# Shaping a minibinder against ribonuclease VapC

The surface our binder covers on bacterial ribonuclease VapC is made of helices, their neighbouring loops and a little strand. It mixes nonpolar side chains with acidic ones and exposed backbone.

The target sequence: MTRFPKSGSRDVALILDTNAISALSVQDDALLNILEPGAELCVTVVNAAEYFYGIQSSRKRTLLSRWFAEFLESVEILNLNREVFPFYHVIRTELRMAGTPIPANDLWTASLARLHGMKVVSRDLHFDRVKGLERVAW

Our starting minibinder, 69 residues long: MSSEREAFERVVEEALRDPDNARDRARELTEEYFRRNGDRGEPSPSKMRLFNLLALARIEMIRRKRRRQ

This is the structural model for those sequences.
Amino acid sequence: MTRFPKSGSRDVALILDTNAISALSVQDDALLNILEPGAELCVTVVNAAEYFYGIQSSRKRTLLSRWFAEFLESVEILNLNREVFPFYHVIRTELRMAGTPIPANDLWTASLARLHGMKVVSRDLHFDRVKGLERVAW
Amino acid sequence: MSSEREAFERVVEEALRDPDNARDRARELTEEYFRRNGDRGEPSPSKMRLFNLLALARIEMIRRKRRRQ
């Protein structure tokens, strides 16, 4: 029997996955159309680190680094701590039993989303494998 | 449409009336909006920064489309 621990509810808060951060950094029209100006935007420390790594080899590194610094001042960064352990355990176990694993970084993002009761903004269909997690696409 | 969304659209529209100064104008209008409408219990500075970041993104997207036409 798999039982999710109690989580907070922040229905108006959205986690931006790495591909959503990238789309925002280039002012993607479709993404901008789904983001309500009153919404809270969060990133996980894992997705932020992935984005930061990815832009270091870009021809636009200086521009994107400056943008990213401002972006990080505008959003909440969700860190990893022991509160996420039960969510990580339940999700990983359910995915293993279903034979539908997801990449490790997606697993951490999904775990934080479930811990905080948030939706994930992403074009990555892997999140659809996670029970009780809502993905917002653009 | 919420009043925050209406204010957001107005900030974007007003800033675009002077494209050469759109970024500065958007920041001014955003600061004015939050000064008049700040809510207790929310982190006003980070919420204001996000609002402005989204407004600037929308302005740049619109200006880019206009340059292609």
């Amino acid at each position: 029997m798999t039982r999710f621990p109690k989580s907070g509810s922040r229905d108006v808060a959205l986690i931006l996955d790495t591909n959503a951060i990238s789309a925002l950094s280039v002012q993607d029209d479709a993404l901008l159309n789904i983001l309500e100006p009153g919404a809270e935007l969060c990133v996980t420390v894992v997705n932020a680190a992935e984005y930061f790594y990815g832009i270091q080899s870009s021809r636009k590194r200086t521009l994107l680094s400056r943008w990213f610094a401002e972006f990080l001042e505008s959003v909440e960064i969700l860190n990893l701590n022991r509160e996420v352990f039960p969510f990580y355990h339940v999700i990983r176990t359910e995915l293993r039993m279903a034979g539908t694993p997801i990449p490790a970084n997606d697993l951490w993002t999904a775990s934080l989303a479930r811990l905080h009761g948030m939706k994930v903004v992403s074009r990555d269909l892997h999140f659809d494998r996670v029970k009780g997690l809502e993905r917002v696409a653009w | 449409m919420s009043s925050e969304r209406e204010a957001f659209e107005r900030v974007v529209e007003e800033a675009l009336r002077d494209p050469d100064n759109a970024r500065d104008r958007a920041r001014e209008l955003t600061e004015e909006y939050f000064r008049r409408n700040g809510d207790r219990g929310e982190p006003s500075p980070s919420k204001m920064r996000l609002f402005n970041l989204l407004a600037l993104a929308r302005i740049e997207m619109i200006r880019r489309k206009r340059r292609r036409q």

The binder's third helix lies along this surface, from the target's Ser74 and Phe71, past Leu32, to Gln27 and Asp29. Its first helix meets the target's Glu36 and Pro37.

All structures and binding effects here are model predictions, and experiments might tell a different story. We compare each variant with the template, the best design so far.

## Methionine in place of Phe51

We begin on the third helix, with methionine in place of Phe51, whose ring rests on the target's Pro37. This is predicted to impair binding severely.

Methionine still reaches Pro37, but the binder's Leu50 loses the target's Ser74, and small gains elsewhere do not compensate. A flat ring probably seats against proline better than a flexible chain does.

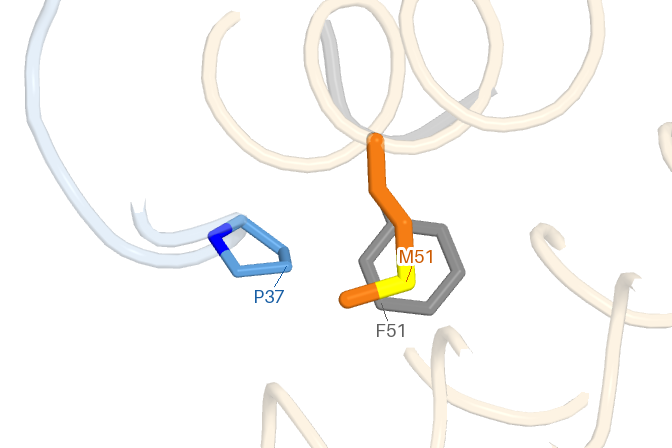
Methionine in place of Phe51 beside Pro37, with the old side chain gray, the new one orange and target residues blue. These views use one predicted model apiece and draw its polar contacts as dashes; a bond that most other predictions lack is treated as absent in the text.

## Methionine in place of Leu50

Next door we try methionine in place of Leu50, which lies against the target's Leu41 and Ser74. Predicted binding hardly moves, so the template stays.

Methionine keeps both partners and adds the target's Gly38. This spot seems to accommodate either nonpolar shape.

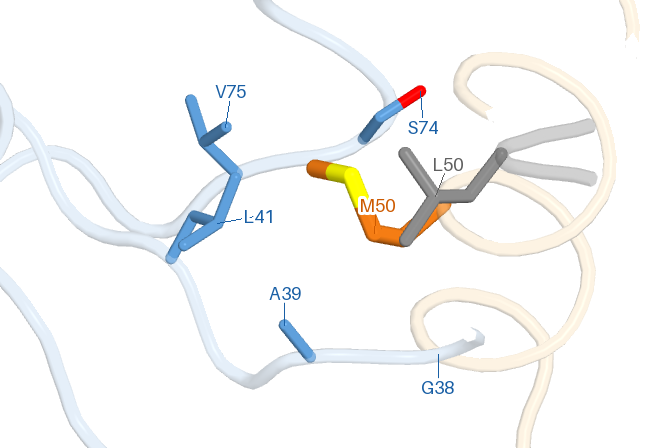
Methionine in place of Leu50, with the target's Gly38, Leu41 and Ser74.

## Isoleucine in place of Leu54

Now comes isoleucine in place of Leu54, a residue that only grazes the target's Leu24, Leu32 and Leu35 through Pro37. The variant underperforms badly in silico.

The binder shifts, and isoleucine just brushes the target's Leu41. Isoleucine branches closer to the backbone than leucine, which may spoil the fit. Even a lightly touching residue can matter.

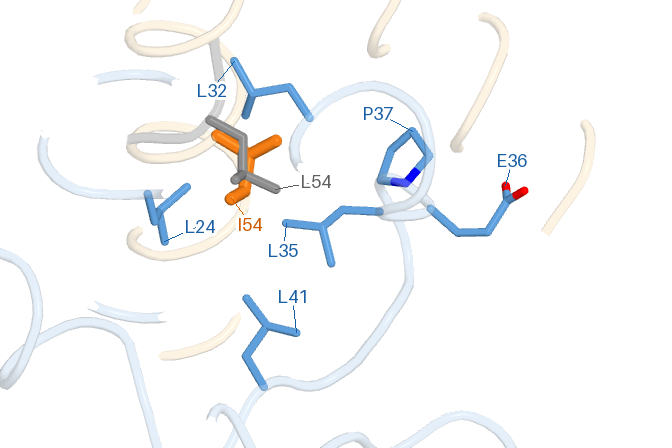
Isoleucine in place of Leu54, among the target's Leu24, Leu32, Leu35, Pro37 and Leu41.

## Isoleucine in place of Glu60

Farther along, we put isoleucine in place of Glu60, which leans on the target's Gln27. The prediction is essentially unchanged, and we keep glutamate.

Isoleucine leans on the same glutamine, suggesting that this contact needs no charge.

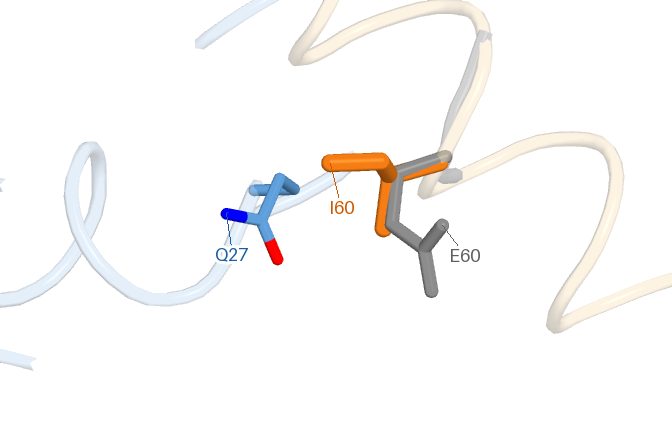
Isoleucine in place of Glu60, next to the target's Gln27.

## Tyrosine in place of Leu53

What about tyrosine in place of Leu53, the binder's contact with the target's Phe71? This variant is predicted to bind far worse.

The binder adopts a different pose, with tyrosine against the target's Leu35, Pro37 and Leu41. The larger ring probably cannot fit where leucine sits.

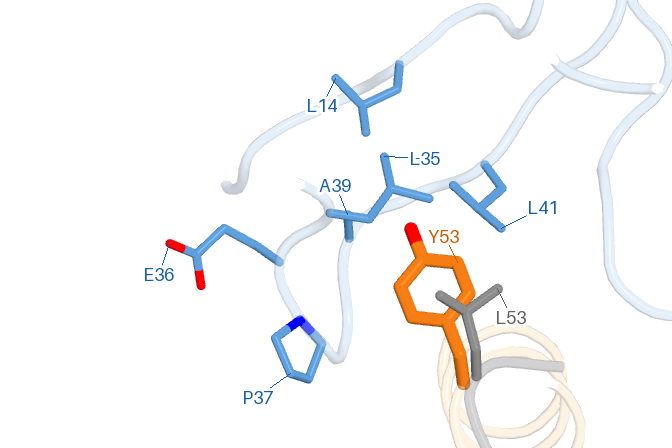
Tyrosine in place of Leu53 near the target's Leu35, Pro37 and Leu41, with the old binder laid onto the new pose.

## Leucine in place of Met61

Here we have leucine in place of Met61, which touches the target's Asp29. In silico it is a draw, and the template stands.

Leucine holds Asp29 and adds the target's Leu32, while the binder's Ala57 loses Gln27. The gain and loss may cancel.

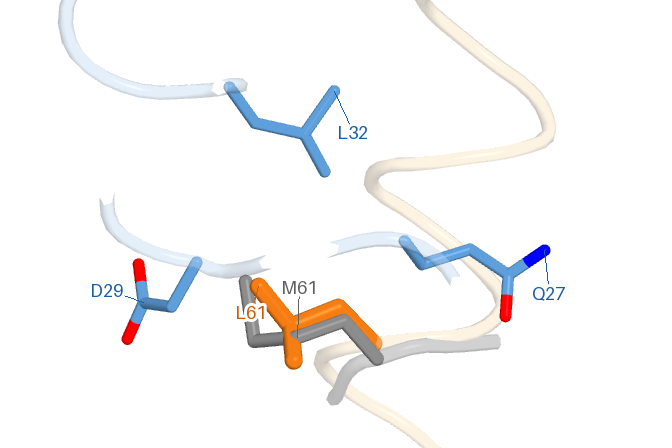
Leucine in place of Met61, with the target's Gln27, Asp29 and Leu32.

## Glutamine in place of Ser46

Near the start of the third helix, we try glutamine in place of Ser46, which scarcely reaches the target's Glu73 and Ser74. The mutation is predicted to improve binding, and this variant becomes the template.

Glutamine settles against the target's Ser74 and Val75 and hydrogen-bonds to the Val75 backbone. Its extra length likely delivers a polar group to backbone that serine cannot reach.

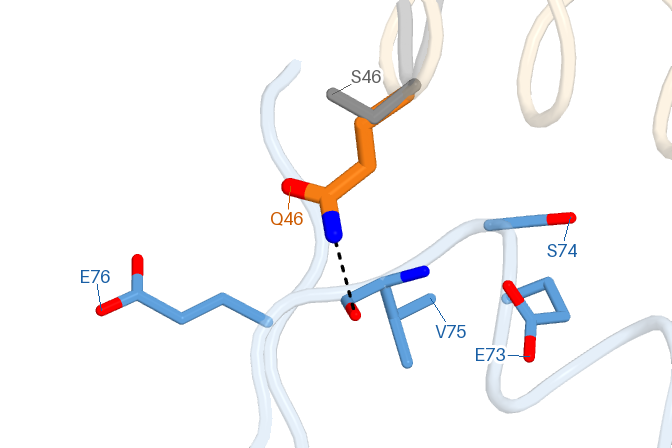
Glutamine in place of Ser46, alongside the target's Glu73, Ser74, Val75 and Glu76.

## Asparagine, tyrosine, asparagine and leucine at 47, 49, 54 and 58

This variant combines asparagine in place of Lys47, tyrosine in place of Arg49, asparagine in place of Leu54 and leucine in place of Arg58. On the target, Lys47 skims Gly38, Arg49 lies against Glu73 and Ser74, Leu54 grazes the patch around Leu35, and Arg58 hydrogen-bonds to the Leu32 backbone. Together the mutations are predicted to impair binding greatly.

No reliable pose emerges. Putting a polar residue among leucines could be costly, as could removing positive charge, but we cannot separate the effects.

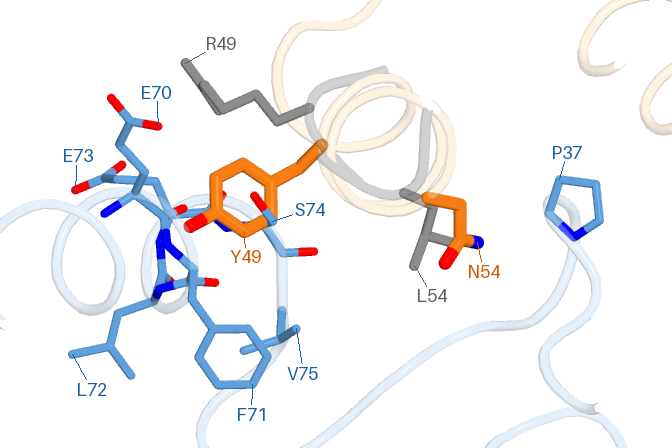
Tyrosine in place of Arg49 and asparagine in place of Leu54, laid onto the earlier pose near the target's Pro37, Phe71, Glu73 and Ser74.

## Tyrosine, methionine, valine and asparagine at 5, 46, 58 and 65

We next take tyrosine in place of Arg5, methionine in place of Gln46, valine in place of Arg58 and asparagine in place of Lys65. Arg5 and Lys65 form salt bridges with the target's Glu36 and Asp29, while Gln46 and Arg58 bond to its backbone at Val75 and Leu32. The combination underperforms by a wide margin in silico.

Its placement on the target is uncertain. Stripping polar anchors from across the interface is a plausible cause, though no single mutation can be blamed.

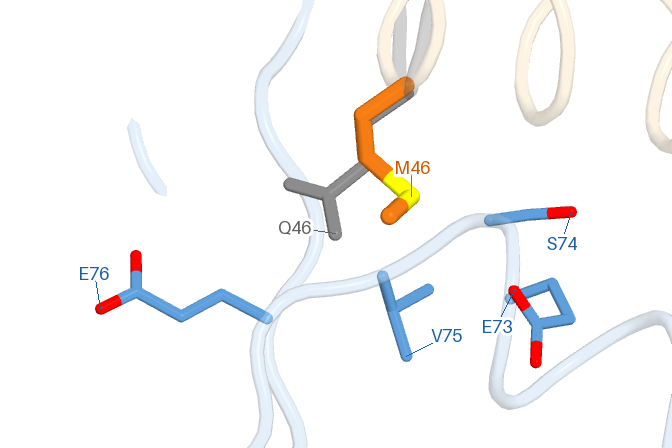
Methionine in place of Gln46, laid onto the earlier pose beside the target's Ser74 and Val75.

## Isoleucine in place of Leu53

We return to the contact with the target's Phe71, with isoleucine in place of Leu53. Predicted binding is much worse.

The pose shifts, leaving isoleucine in only faint contact with the target's Leu32, Leu35 and Leu41. Since both a larger ring and a same-sized isomer displace the binder, leucine's particular shape seems to matter.

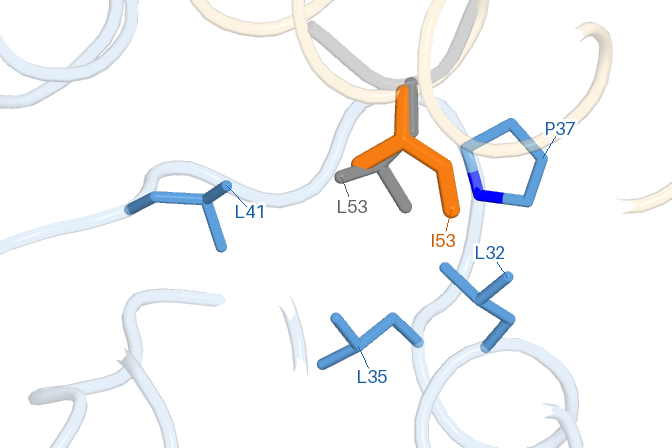
Isoleucine in place of Leu53 near the target's Leu32, Leu35 and Leu41, with the old binder laid onto the new pose.

## Alanine in place of Arg58

Now consider alanine in place of Arg58, the hydrogen-bond donor to the target's Leu32 backbone. The variant is predicted to bind about as well as the template, which we retain.

Alanine hardly reaches Leu32, but the binder's Arg5 gains a bond to the target's Leu35 backbone, and Phe51 closes on Pro37. The arginine's bond appears dispensable, perhaps because these contacts compensate.

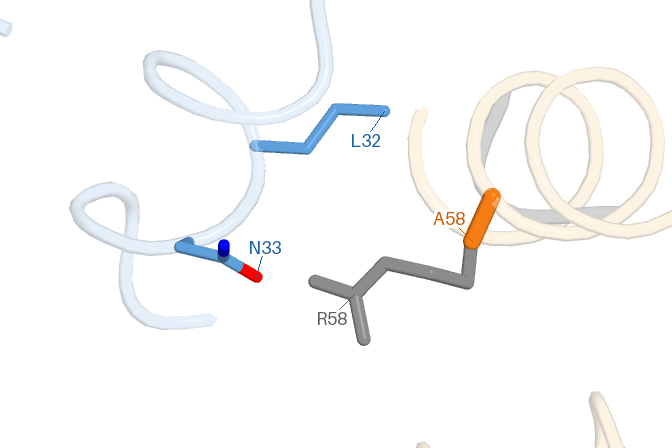
Alanine in place of Arg58, facing the target's Leu32 and Asn33.

## Asparagine, arginine, tyrosine and tryptophan at 4, 50, 51 and 61

Here we combine asparagine in place of Glu4, arginine in place of Leu50, tyrosine in place of Phe51 and tryptophan in place of Met61. In the template, Glu4 and Phe51 lightly touch the target's Pro37, Leu50 meets Leu41 and Ser74, and Met61 meets Asp29. This set is predicted to impair binding.

Arginine bonds to the target's Ala39 backbone, tyrosine rests on Pro37 and tryptophan on Asp29. However, the binder's Lys65 loses its salt bridge and Arg58 its backbone bond. Bulky tryptophan might disturb these neighbours, but its effect is not isolated.

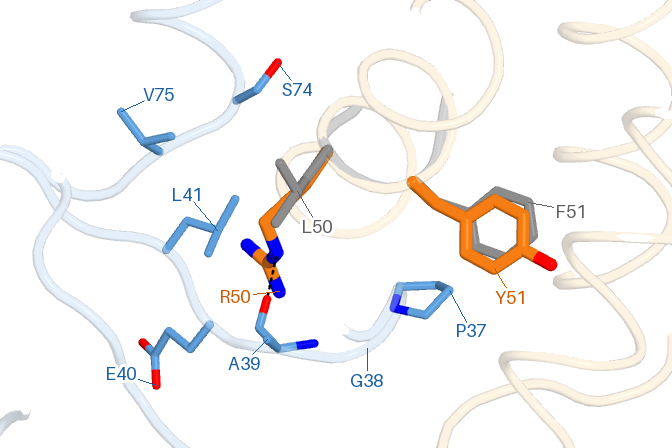
Arginine in place of Leu50 and tyrosine in place of Phe51, with the target's Pro37, Ala39, Leu41 and Ser74.

## Leucine, glutamine, glutamine and leucine at 5, 49, 50 and 58

This time it is leucine in place of Arg5, glutamine in place of both Arg49 and Leu50, and leucine in place of Arg58. On the target, Arg5 engages Glu36 and Pro37, Arg49 and Leu50 flank Ser74, and Arg58 bonds to the Leu32 backbone. In silico, the variant underperforms drastically.

We get no dependable pose to inspect. Losing several arginines opposite an acidic surface may be responsible.

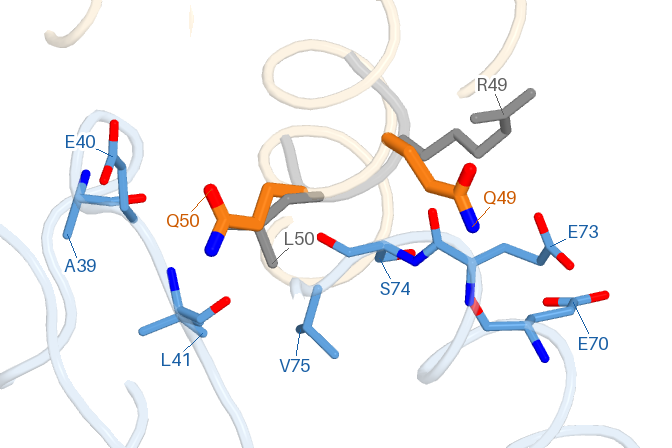
Glutamine in place of Leu50 and Arg49, laid onto the earlier pose near the target's Leu41, Glu73 and Ser74.

## Glutamine in place of Leu50

Let us take glutamine in place of Leu50 alone, where leucine touches the target's Leu41 and Ser74. Predicted binding stays level, and leucine remains.

Glutamine preserves that packing and hydrogen-bonds to the target's backbone at Ala39 and Leu41. Those bonds may just repay the cost of taking an amide out of water. This mutation alone does not explain the previous result.

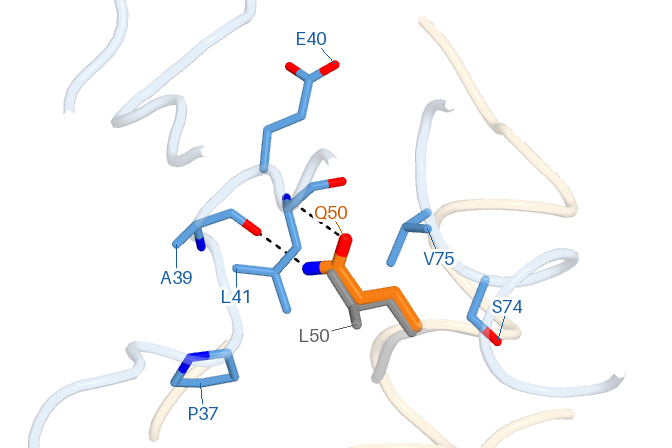
Glutamine in place of Leu50, with the target's Ala39, Leu41 and Ser74.

## Serine, isoleucine, arginine and leucine at 1, 4, 6 and 61

Now we bring together serine in place of Met1, isoleucine in place of Glu4, arginine in place of Glu6 and leucine in place of Met61. Met1 and Glu6 have no steady target contact, Glu4 skims the target's Pro37 and Gly38, and Met61 touches Asp29. The variant outperforms the template in silico and replaces it.

Isoleucine packs against the target's Gly38, leucine adds Leu32, and the binder's Phe51 settles onto Pro37. The new serine and arginine make no lasting contact. Leucine alone was neutral in an earlier template, so tighter loop packing or a more positive binder may contribute, but the credit belongs to the set.

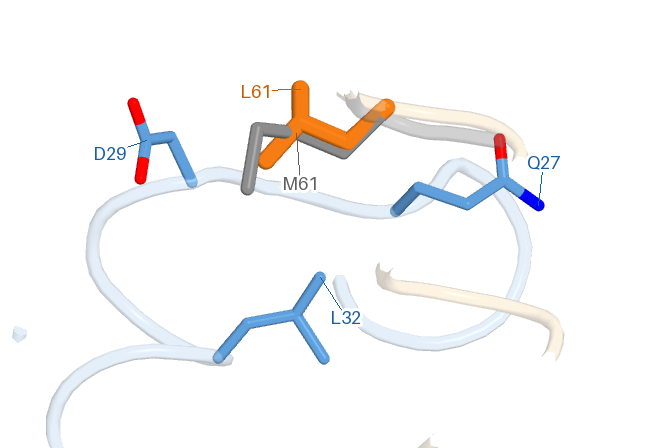
Leucine in place of Met61, beside the target's Gln27, Asp29 and Leu32.

## Proline in place of Gly38

In the binder's second helix, we try proline in place of its own Gly38, which has no steady contact with the target. The mutation is predicted to make no real difference, and we keep glycine.

Proline also stays clear of the target, which probably explains the tie.

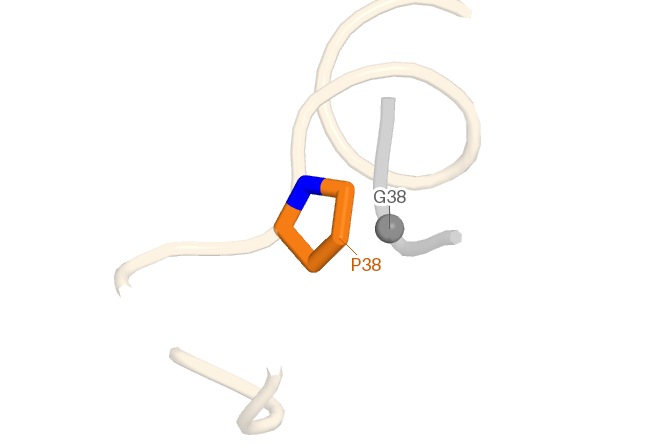
Proline in place of the binder's Gly38, with no target residue close enough to be drawn.

## What VapC asks of a binder

Our best design carries Ser1, Ile4, Arg6, Gln46 and Leu61. It is predicted to bind better than the starting design, with a confidently modelled interface.

Its sequence: SSSIRRAFERVVEEALRDPDNARDRARELTEEYFRRNGDRGEPSPQKMRLFNLLALARIELIRRKRRRQ

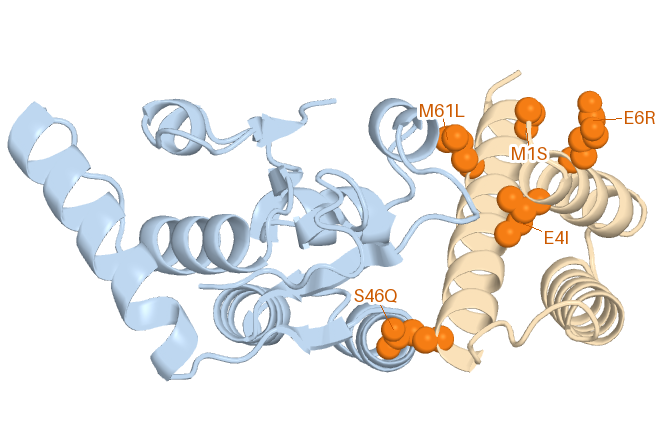
The whole final complex, with the target pale blue, the binder pale orange and side chains that differ from the start as orange spheres.

The predictions favor a closely fitted nonpolar centre on the binder: leucine at 53 against the target's Phe71, leucine at 54 near Leu35, and phenylalanine at 51 on Pro37. They also favor glutamine at 46, long and polar enough to bond to the target's Val75 backbone. Ile4 and Leu61 add packing at the edges, though their benefit appears only within a group.

Around that centre, the modelled interface relies on positive side chains. The binder's Arg5 pairs with the target's Glu36 and Lys65 with Asp29, while Arg49 bonds to the Glu73 backbone and Arg64 to Val26 and Gln27. None of these is tested alone. Binder positions 50, 58, 60 and 61 each tolerate some change.

The predictions argue against isoleucine at 53 or 54, tyrosine at 53, methionine at 51, and combinations that strip several positive residues from the binding face.